# Mutating a minibinder against MsrB

The target is peptide methionine sulfoxide reductase MsrB from Pseudomonas aeruginosa.

Target sequence: MSKIDKPLDSWREELTEEQFHICRLGGTERAFSGEYHATKTPGIYHCTCCGTALFDSDAKYDSGSGWPSYFQPVDAEAVRELDDFSHGMHRIEVRCGRCDAHLGHVFPDGPRPTGLRYCINSASLKLVPRES

Starting minibinder: SRRRVIELLREFYEDFLEFFEENFGDDEDLDEDDYHRYLENLDYLLRRAFRERFGFNFDDFDDDDELSDEEFEEIAEDFERAYEQFLDRLLRR

The predicted pose of the binder on its target:
């Protein structure tokens, strides 16, 4: 899968202010406010920046945390994981594997089968429904 | 029940909002985005306290599972301790 390396100003022109702030500058959306935190519609969640498939609704679950939660991405290459030492705690940042959009963080406190919780900003995602 | 624990978690989130505004509302170095990042950290720490108490992740505790009143009181006390430690660290940043 080829990477996308686009200037920041180009992203600013293509994205809403919120999408740009979260996806390119690493912001975090308000808990319980995102479009997808409670959504149960079957489908595939794509990167809102580059359109790459990231999460299947079959892996989505209600964590009670106020952000969309998934126990795995569609495949291991869909996302990239990096150390994040900000805000007084070591976390693992999750980015789009193709365009490096900030998606959120992954924690080792998720459900079976993976034990992982991908805690993702709705603003980084675009749901493509499977049944319309 | 799972819902009972989620309601308890939300009480801590609401208390944290009040704490953050009271202690950092005038802080030029911290904004609403920082609040949400710290809230994400608090959520993780409380989930970790649950795992430490009961030996399994909260997200595997489903709507059909139950806690006794004693177990609920124990996790509520553990959450309070974790929350107080979290606040103490945040004040020392």
């Amino acid at each position: 899968m080829s990477k996308i390396d686009k200037p920041l100003d180009s992203w600013r022109e293509e994205l809403t202010e919120e999408q740009f702030h979260i996806c390119r500058l690493g912001g975090t959306e308000r808990a319980f406010s995102g479009e997808y935190h409670a959504t149960k519609t079957p489908g595939i969640y794509h990167c809102t920046c580059c359109g790459t498939a990231l999460f299947d609704s079959d892996a989505k679950y209600d964590s009670g945390s106020g952000w969309p939660s998934y126990f795995q991405p569609v495949d291991a290459e869909a996302v990239r994981e990096l150390d994040d030492f900000s805000h007084g705690m070591h976390r693992i940042e999750v980015r789009c594997g193709r365009c490096d959009a900030h998606l959120g963080h992954v924690f080792p406190d998720g459900p079976r089968p993976t034990g992982l919780r991908y805690c993702i900003n709705s603003a980084s995602l675009k749901l493509v429904p499977r049944e319309s | 029940s799972r819902r009972r624990v989620i309601e308890l978690l939300r009480e801590f989130y609401e208390d944290f909002l009040e704490f953050f505004e009271e202690n950092f509302g005038d802080d030029e170095d911290l904004d609403e985005d920082d609040y949400h990042r710290y809230l994400e950290n608090l959520d993780y720490l409380l989930r970790r306290a649950f795992r430490e108490r009961f030996g399994f992740n909260f997200d595997d505790f489903d709507d059909d599972d139950e806690l006794s009143d004693e177990e609920f009181e124990e996790i509520a006390e553990d959450f309070e301790r974790a929350y107080e430690q979290f606040l103490d660290r945040l004040l020392r940043r």

All structures and binding outcomes here are computer predictions, not measurements.

## Trial 1: I6M+H36N

In the starting binder, Ile6 on helix 1 grazes the target's Gly64, while His36 on helix 2 rests against the target's Thr28 and Arg30. Modeled together, I6M+H36N appear to enhance binding greatly.

Met6 settles against Gly64. Asn36 keeps histidine's partners, adds the target's Glu29 and hydrogen bonds to the Thr28 backbone. A closer fit at either site could explain the gain. This variant becomes the template, the best design so far, on which new mutations are made.

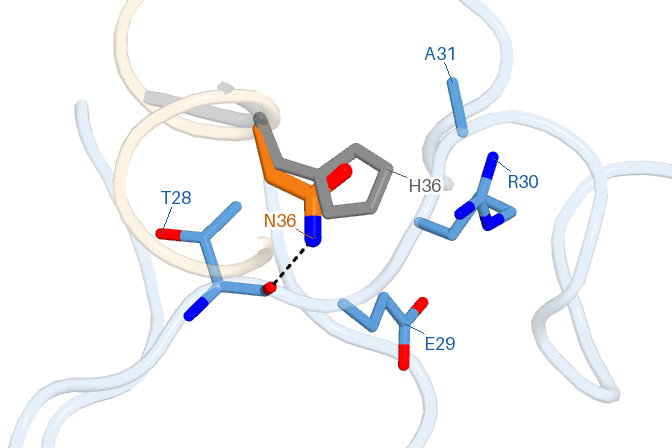
H36N beside target Thr28, Glu29 and Arg30, with the old side chain gray, the new one orange and target residues blue. In every panel, a dashed line is a polar contact in that particular model; the discussion ignores those that don't recur across predictions.

## Trial 2: N41L

The binder's Asn41, on helix 2, touches the target's Met89 and hydrogen bonds to its Arg91 and His87 backbone. N41L does essentially nothing to predicted binding.

Leu41 keeps only the Met89 contact. The hydrogen bonds may be dispensable, or new ones elsewhere may compensate. The template stays as it is.

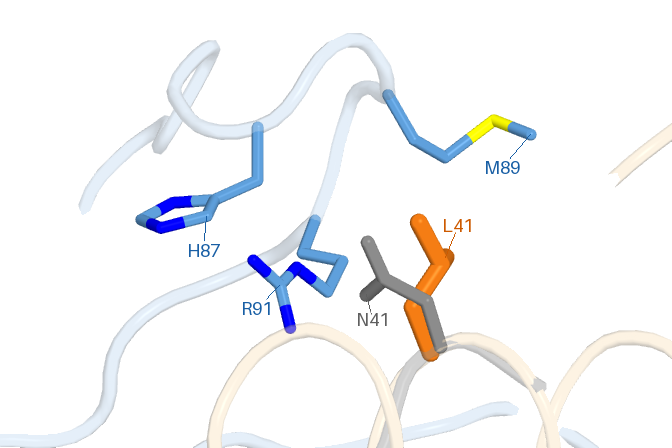
N41L with target His87, Met89 and Arg91.

## Trial 3: Y44D

Tyr44, on the binder's helix 2, lies against the target's Met89 and Phe107. With Y44D, the design likely ranks far below the template as a binder.

No reliable bound structure emerges, so the new contacts are unknown. Plausibly, a short, charged side chain is a poor substitute for an aromatic ring on this hydrophobic patch. Tyr44 stays.

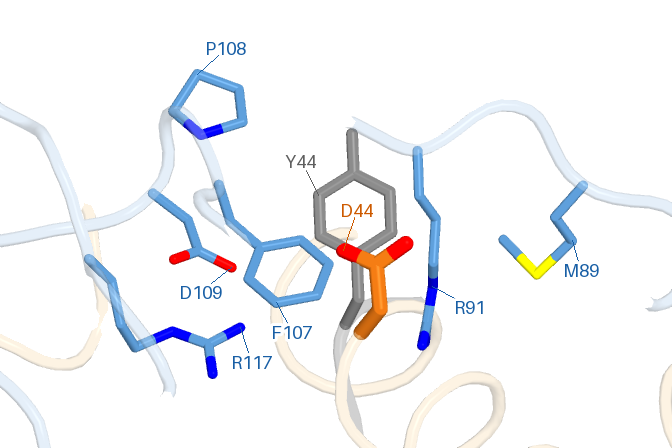
Y44D with target Met89, Phe107 and Pro108.

## Trial 4: D59A

The binder's loop residue Asp59 hydrogen bonds to the target's Tyr61 and touches its Ser63, Gly110 and Pro111, close to its Asp109. The D59A variant slightly outperforms the template in predicted binding.

Ala59 touches only Gly110 and Pro111, while binder Tyr44 gains contact with target Pro108 and Asp109. Removing repulsion between the two aspartates may outweigh the lost hydrogen bond. D59A joins the template.

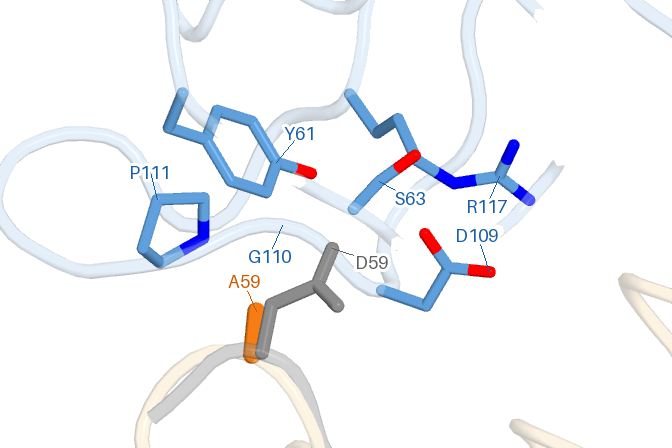
D59A among target Tyr61, Asp109, Gly110 and Pro111.

## Trial 5: R37D

Arg37, on the binder's helix 2, forms a salt bridge with target Asp84 and a hydrogen bond with Ser86. It also touches the target's Thr28 and His87 and sits near its Arg91. When R37D is modeled, it appears to enhance binding slightly.

Asp37 hydrogen bonds to Thr28, still touches His87 and forms a salt bridge with Arg91. Taking a positive charge away from Arg91 probably helps. The mutation is carried forward.

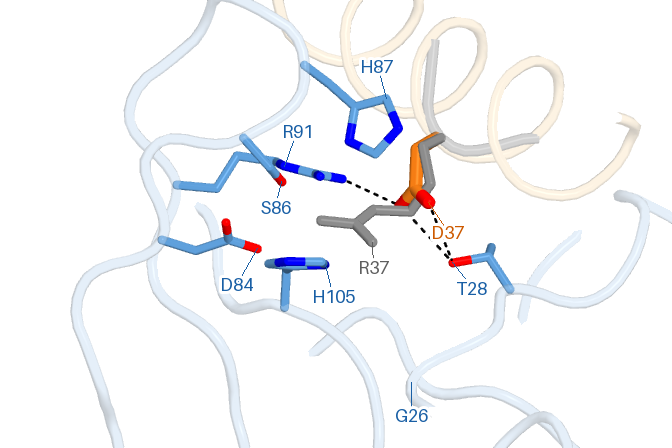
R37D with target Thr28, Asp84, His87 and Arg91.

## Trial 6: D43S

On helix 2, the binder's Asp43 touches target Ser65 and forms a salt bridge with target Arg117. Relative to the template, D43S makes essentially no difference to predicted binding.

Ser43 hardly reaches either partner, but the binder's Tyr13 and Arg47 pick up contacts with Ser65, which may offset the loss. The template keeps Asp43.

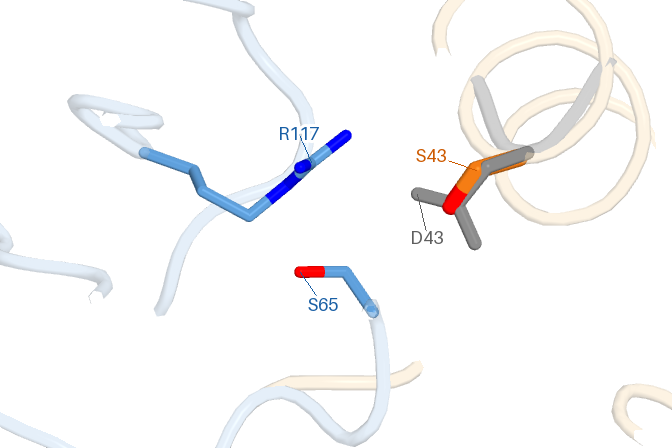
D43S beside target Ser65 and Arg117.

## Trial 7: D33G+R47L

Both positions lie on the binder's helix 2. Asp33 hydrogen bonds to target His21. Arg47 hydrogen bonds to the target's Ser63 backbone and touches its Asp109, near its Arg117. With D33G+R47L, the binder likely ranks below the template.

Gly33 only brushes target Thr28, and Leu47 keeps just the Asp109 contact. Lost hydrogen bonds, or glycine's tendency to loosen a helix, could be responsible, though the pair cannot be separated. Neither mutation is kept.

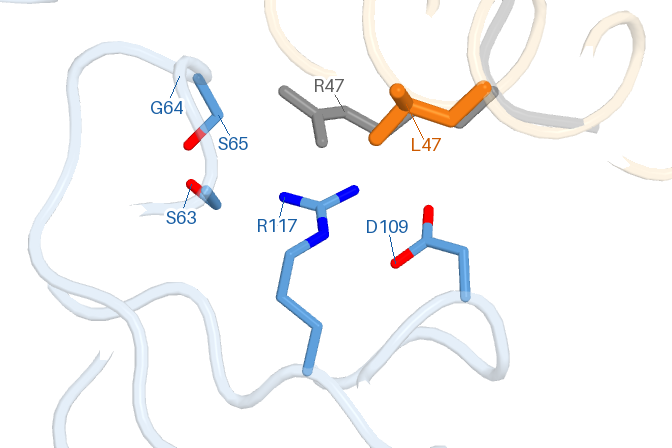
R47L with target Ser63, Asp109 and Arg117.

## Trial 8: E40M

The binder's Glu40 reaches from helix 2 toward the target's Trp67, His105, Phe107 and Cys119, with a hydrogen bond to His105 and a salt bridge to target Arg91. The E40M variant's predicted binding edges past the template's.

Met40 keeps that packing without the polar bonds, and binder Tyr13 gains a hydrogen bond to the target's Ser65 backbone. This largely aromatic pocket may suit a nonpolar side chain better than a charge that must shed water. E40M enters the template.

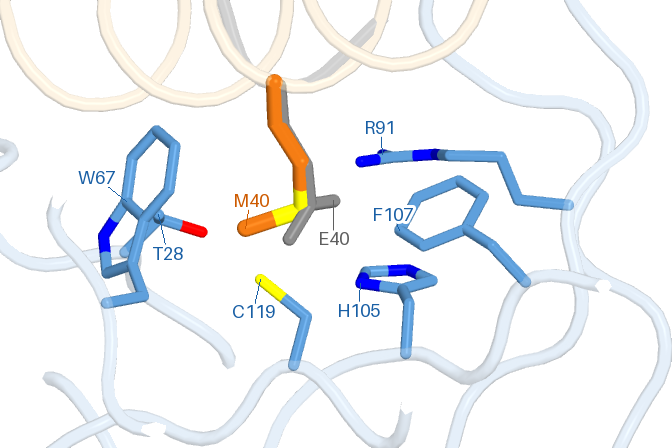
E40M among target Trp67, His105, Phe107 and Cys119.

## Trial 9: R2S

Arg2, on the binder's helix 1, hydrogen bonds to the backbone of target Asp62. In the model, R2S appears to leave binding unaffected.

Ser2 makes no consistent contact with the target, suggesting that the original bond contributes little. The template keeps Arg2.

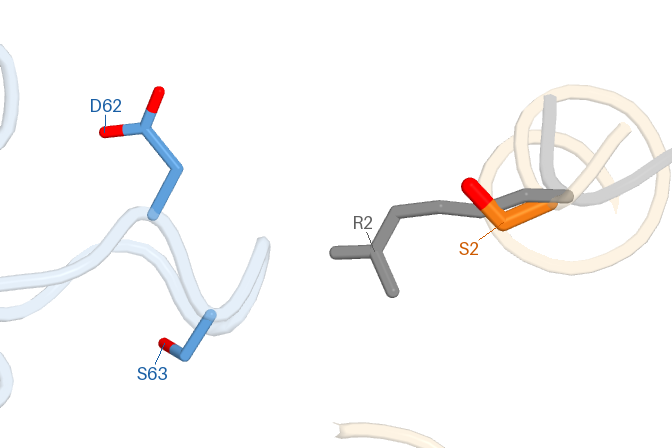
R2S near target Asp62 and Ser63.

## Trial 10: Y44M+N57Y

The binder's Tyr44 now spans target Met89, Phe107, Pro108 and Asp109. Asn57, in the binder's loop, touches Asp109 and hydrogen bonds to the target backbone at Pro108 and Gly110. The predicted effect of Y44M+N57Y is to reduce binding.

Met44 reaches only Met89 and Phe107, while Tyr57 leans on Pro108 and Asp109 without the hydrogen bonds. Either loss could account for the drop, and both mutations are set aside.

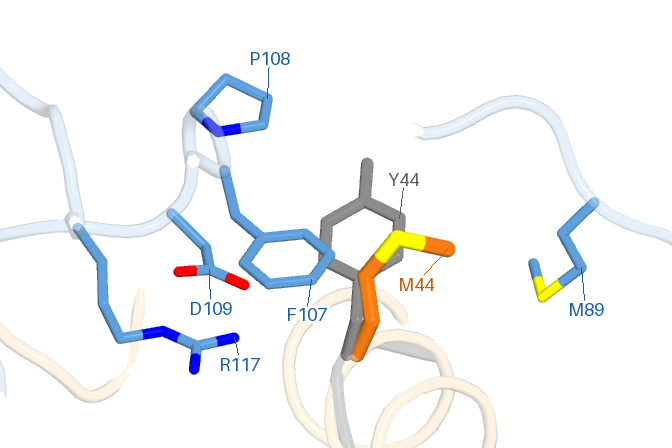
Y44M with target Met89, Phe107, Pro108 and Asp109.

## Trial 11: Y13F+A59S

Tyr13, on the binder's helix 1, touches the target's Phe32 and hydrogen bonds to its Ser65 backbone. Binder Ala59 rests on target Gly110 and Pro111. With Y13F+A59S, the binder likely ranks alongside the template.

Phe13 keeps Phe32 but loses Ser65. Ser59 adds hydrogen bonds to the target's Tyr61 and Asp109 backbone without restoring a negative charge. The effects may cancel, or both may be small. The template is unchanged.

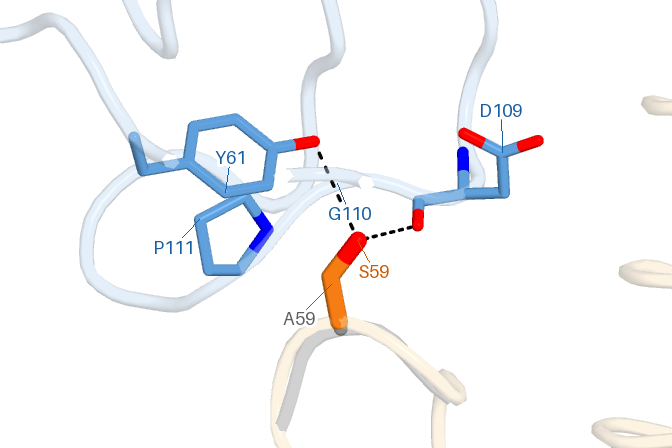
A59S among target Tyr61, Asp109, Gly110 and Pro111.

## Trial 12: N41D

The binder's Asn41 still touches the target's Met89 and hydrogen bonds to its Arg91 and His87 backbone. The N41D variant's predicted binding parallels the template's.

Asp41 stays against Met89 and forms a salt bridge with Arg91, but loses the His87 bond. Asparagine, leucine and aspartate all reach Met89 and fare alike, suggesting a tolerant position. Asn41 remains.

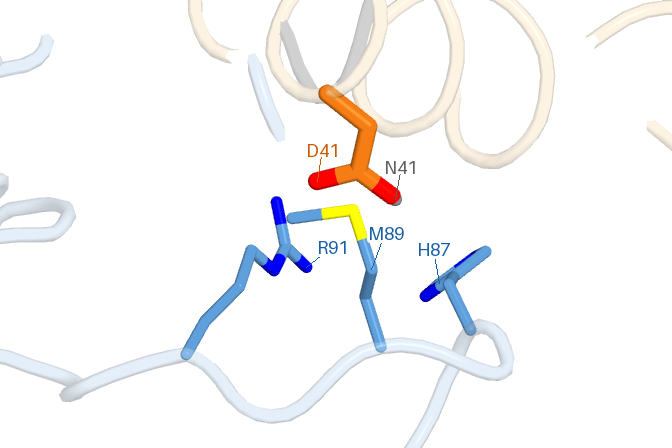
N41D beside target His87, Met89 and Arg91.

## Trial 13: D37L

The binder's Asp37 hydrogen bonds to the target's Thr28, touches its His87 and pairs with its Arg91. Modeled on the template, D37L appears to leave binding about the same.

Leu37 lies against Thr28 and His87 with no salt bridge. The earlier gain from R37D may therefore owe more to removing arginine than to adding a negative charge. Asp37 stays.

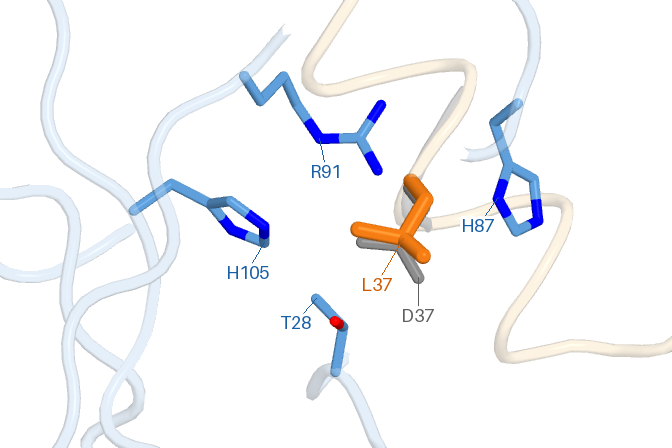
D37L with target Thr28, His87 and Arg91.

## Trial 14: D37W+Y44R

In the template, Asp37 contacts target Thr28, His87 and Arg91, while Tyr44 covers target Met89 and Phe107 through Asp109. What D37W+Y44R does to predicted binding is reduce it sharply.

Trp37 rests on His87, Met89 and Arg91, but Arg44 retains only Phe107, and the binder's helix 1 loses contacts with target Phe32 and Ser65. A charge at position 44 is a plausible cause, echoing Y44D, though tryptophan's bulk may contribute. Neither mutation is kept.

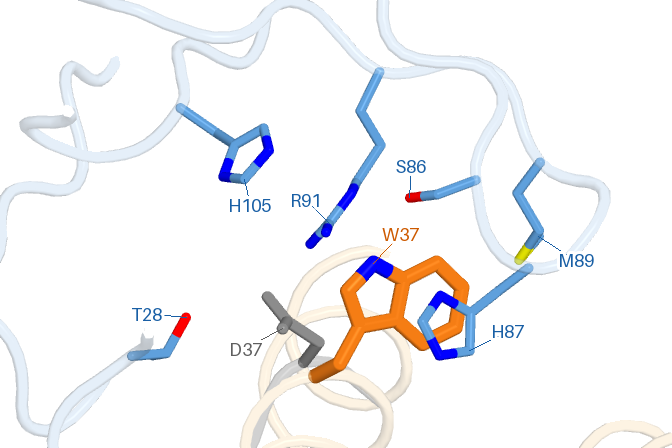
D37W with target His87, Met89 and Arg91.

## The final design: I6M+H36N+R37D+E40M+D59A

The best design is the template from trial 8, predicted to bind far better than the start.

Final sequence: SRRRVMELLREFYEDFLEFFEENFGDDEDLDEDDYNDYLMNLDYLLRRAFRERFGFNFADFDDDDELSDEEFEEIAEDFERAYEQFLDRLLRR

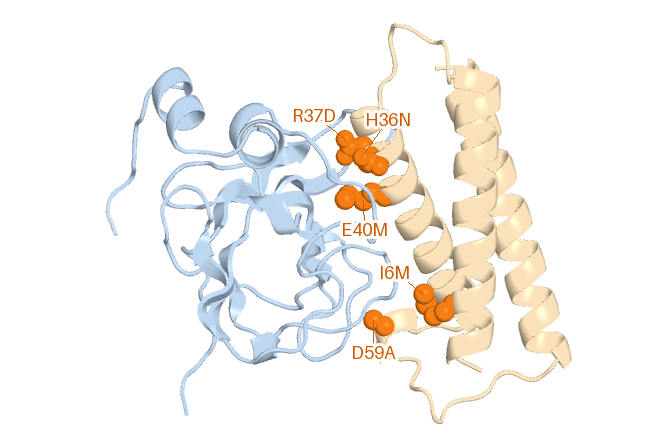
The final complex, with the target pale blue, the binder pale orange and the mutated side chains as orange spheres.

## What MsrB wants from a binder

The predictions favor an interface carried by the binder's helix 2, with aromatic Tyr44 over the target's Met89 and Phe107. Every variant replacing it fares worse, especially those placing a charge there. Nonpolar Met40 is slightly preferred to glutamate in the pocket by target Trp67. Met6 and Asn36 together bring the largest predicted gain, pairing helix 1 packing with a hydrogen bond to the target backbone.

The predictions also lean toward aspartate or leucine over arginine at binder position 37, near target Arg91, and a small neutral residue at binder position 59, near target Asp109. Binder positions 2, 41 and 43 tolerate the substitutions tried. Removing the hydrogen bonds of the binder's Asp33, Arg47 and Asn57 looks unfavorable, although that evidence comes only from paired mutations.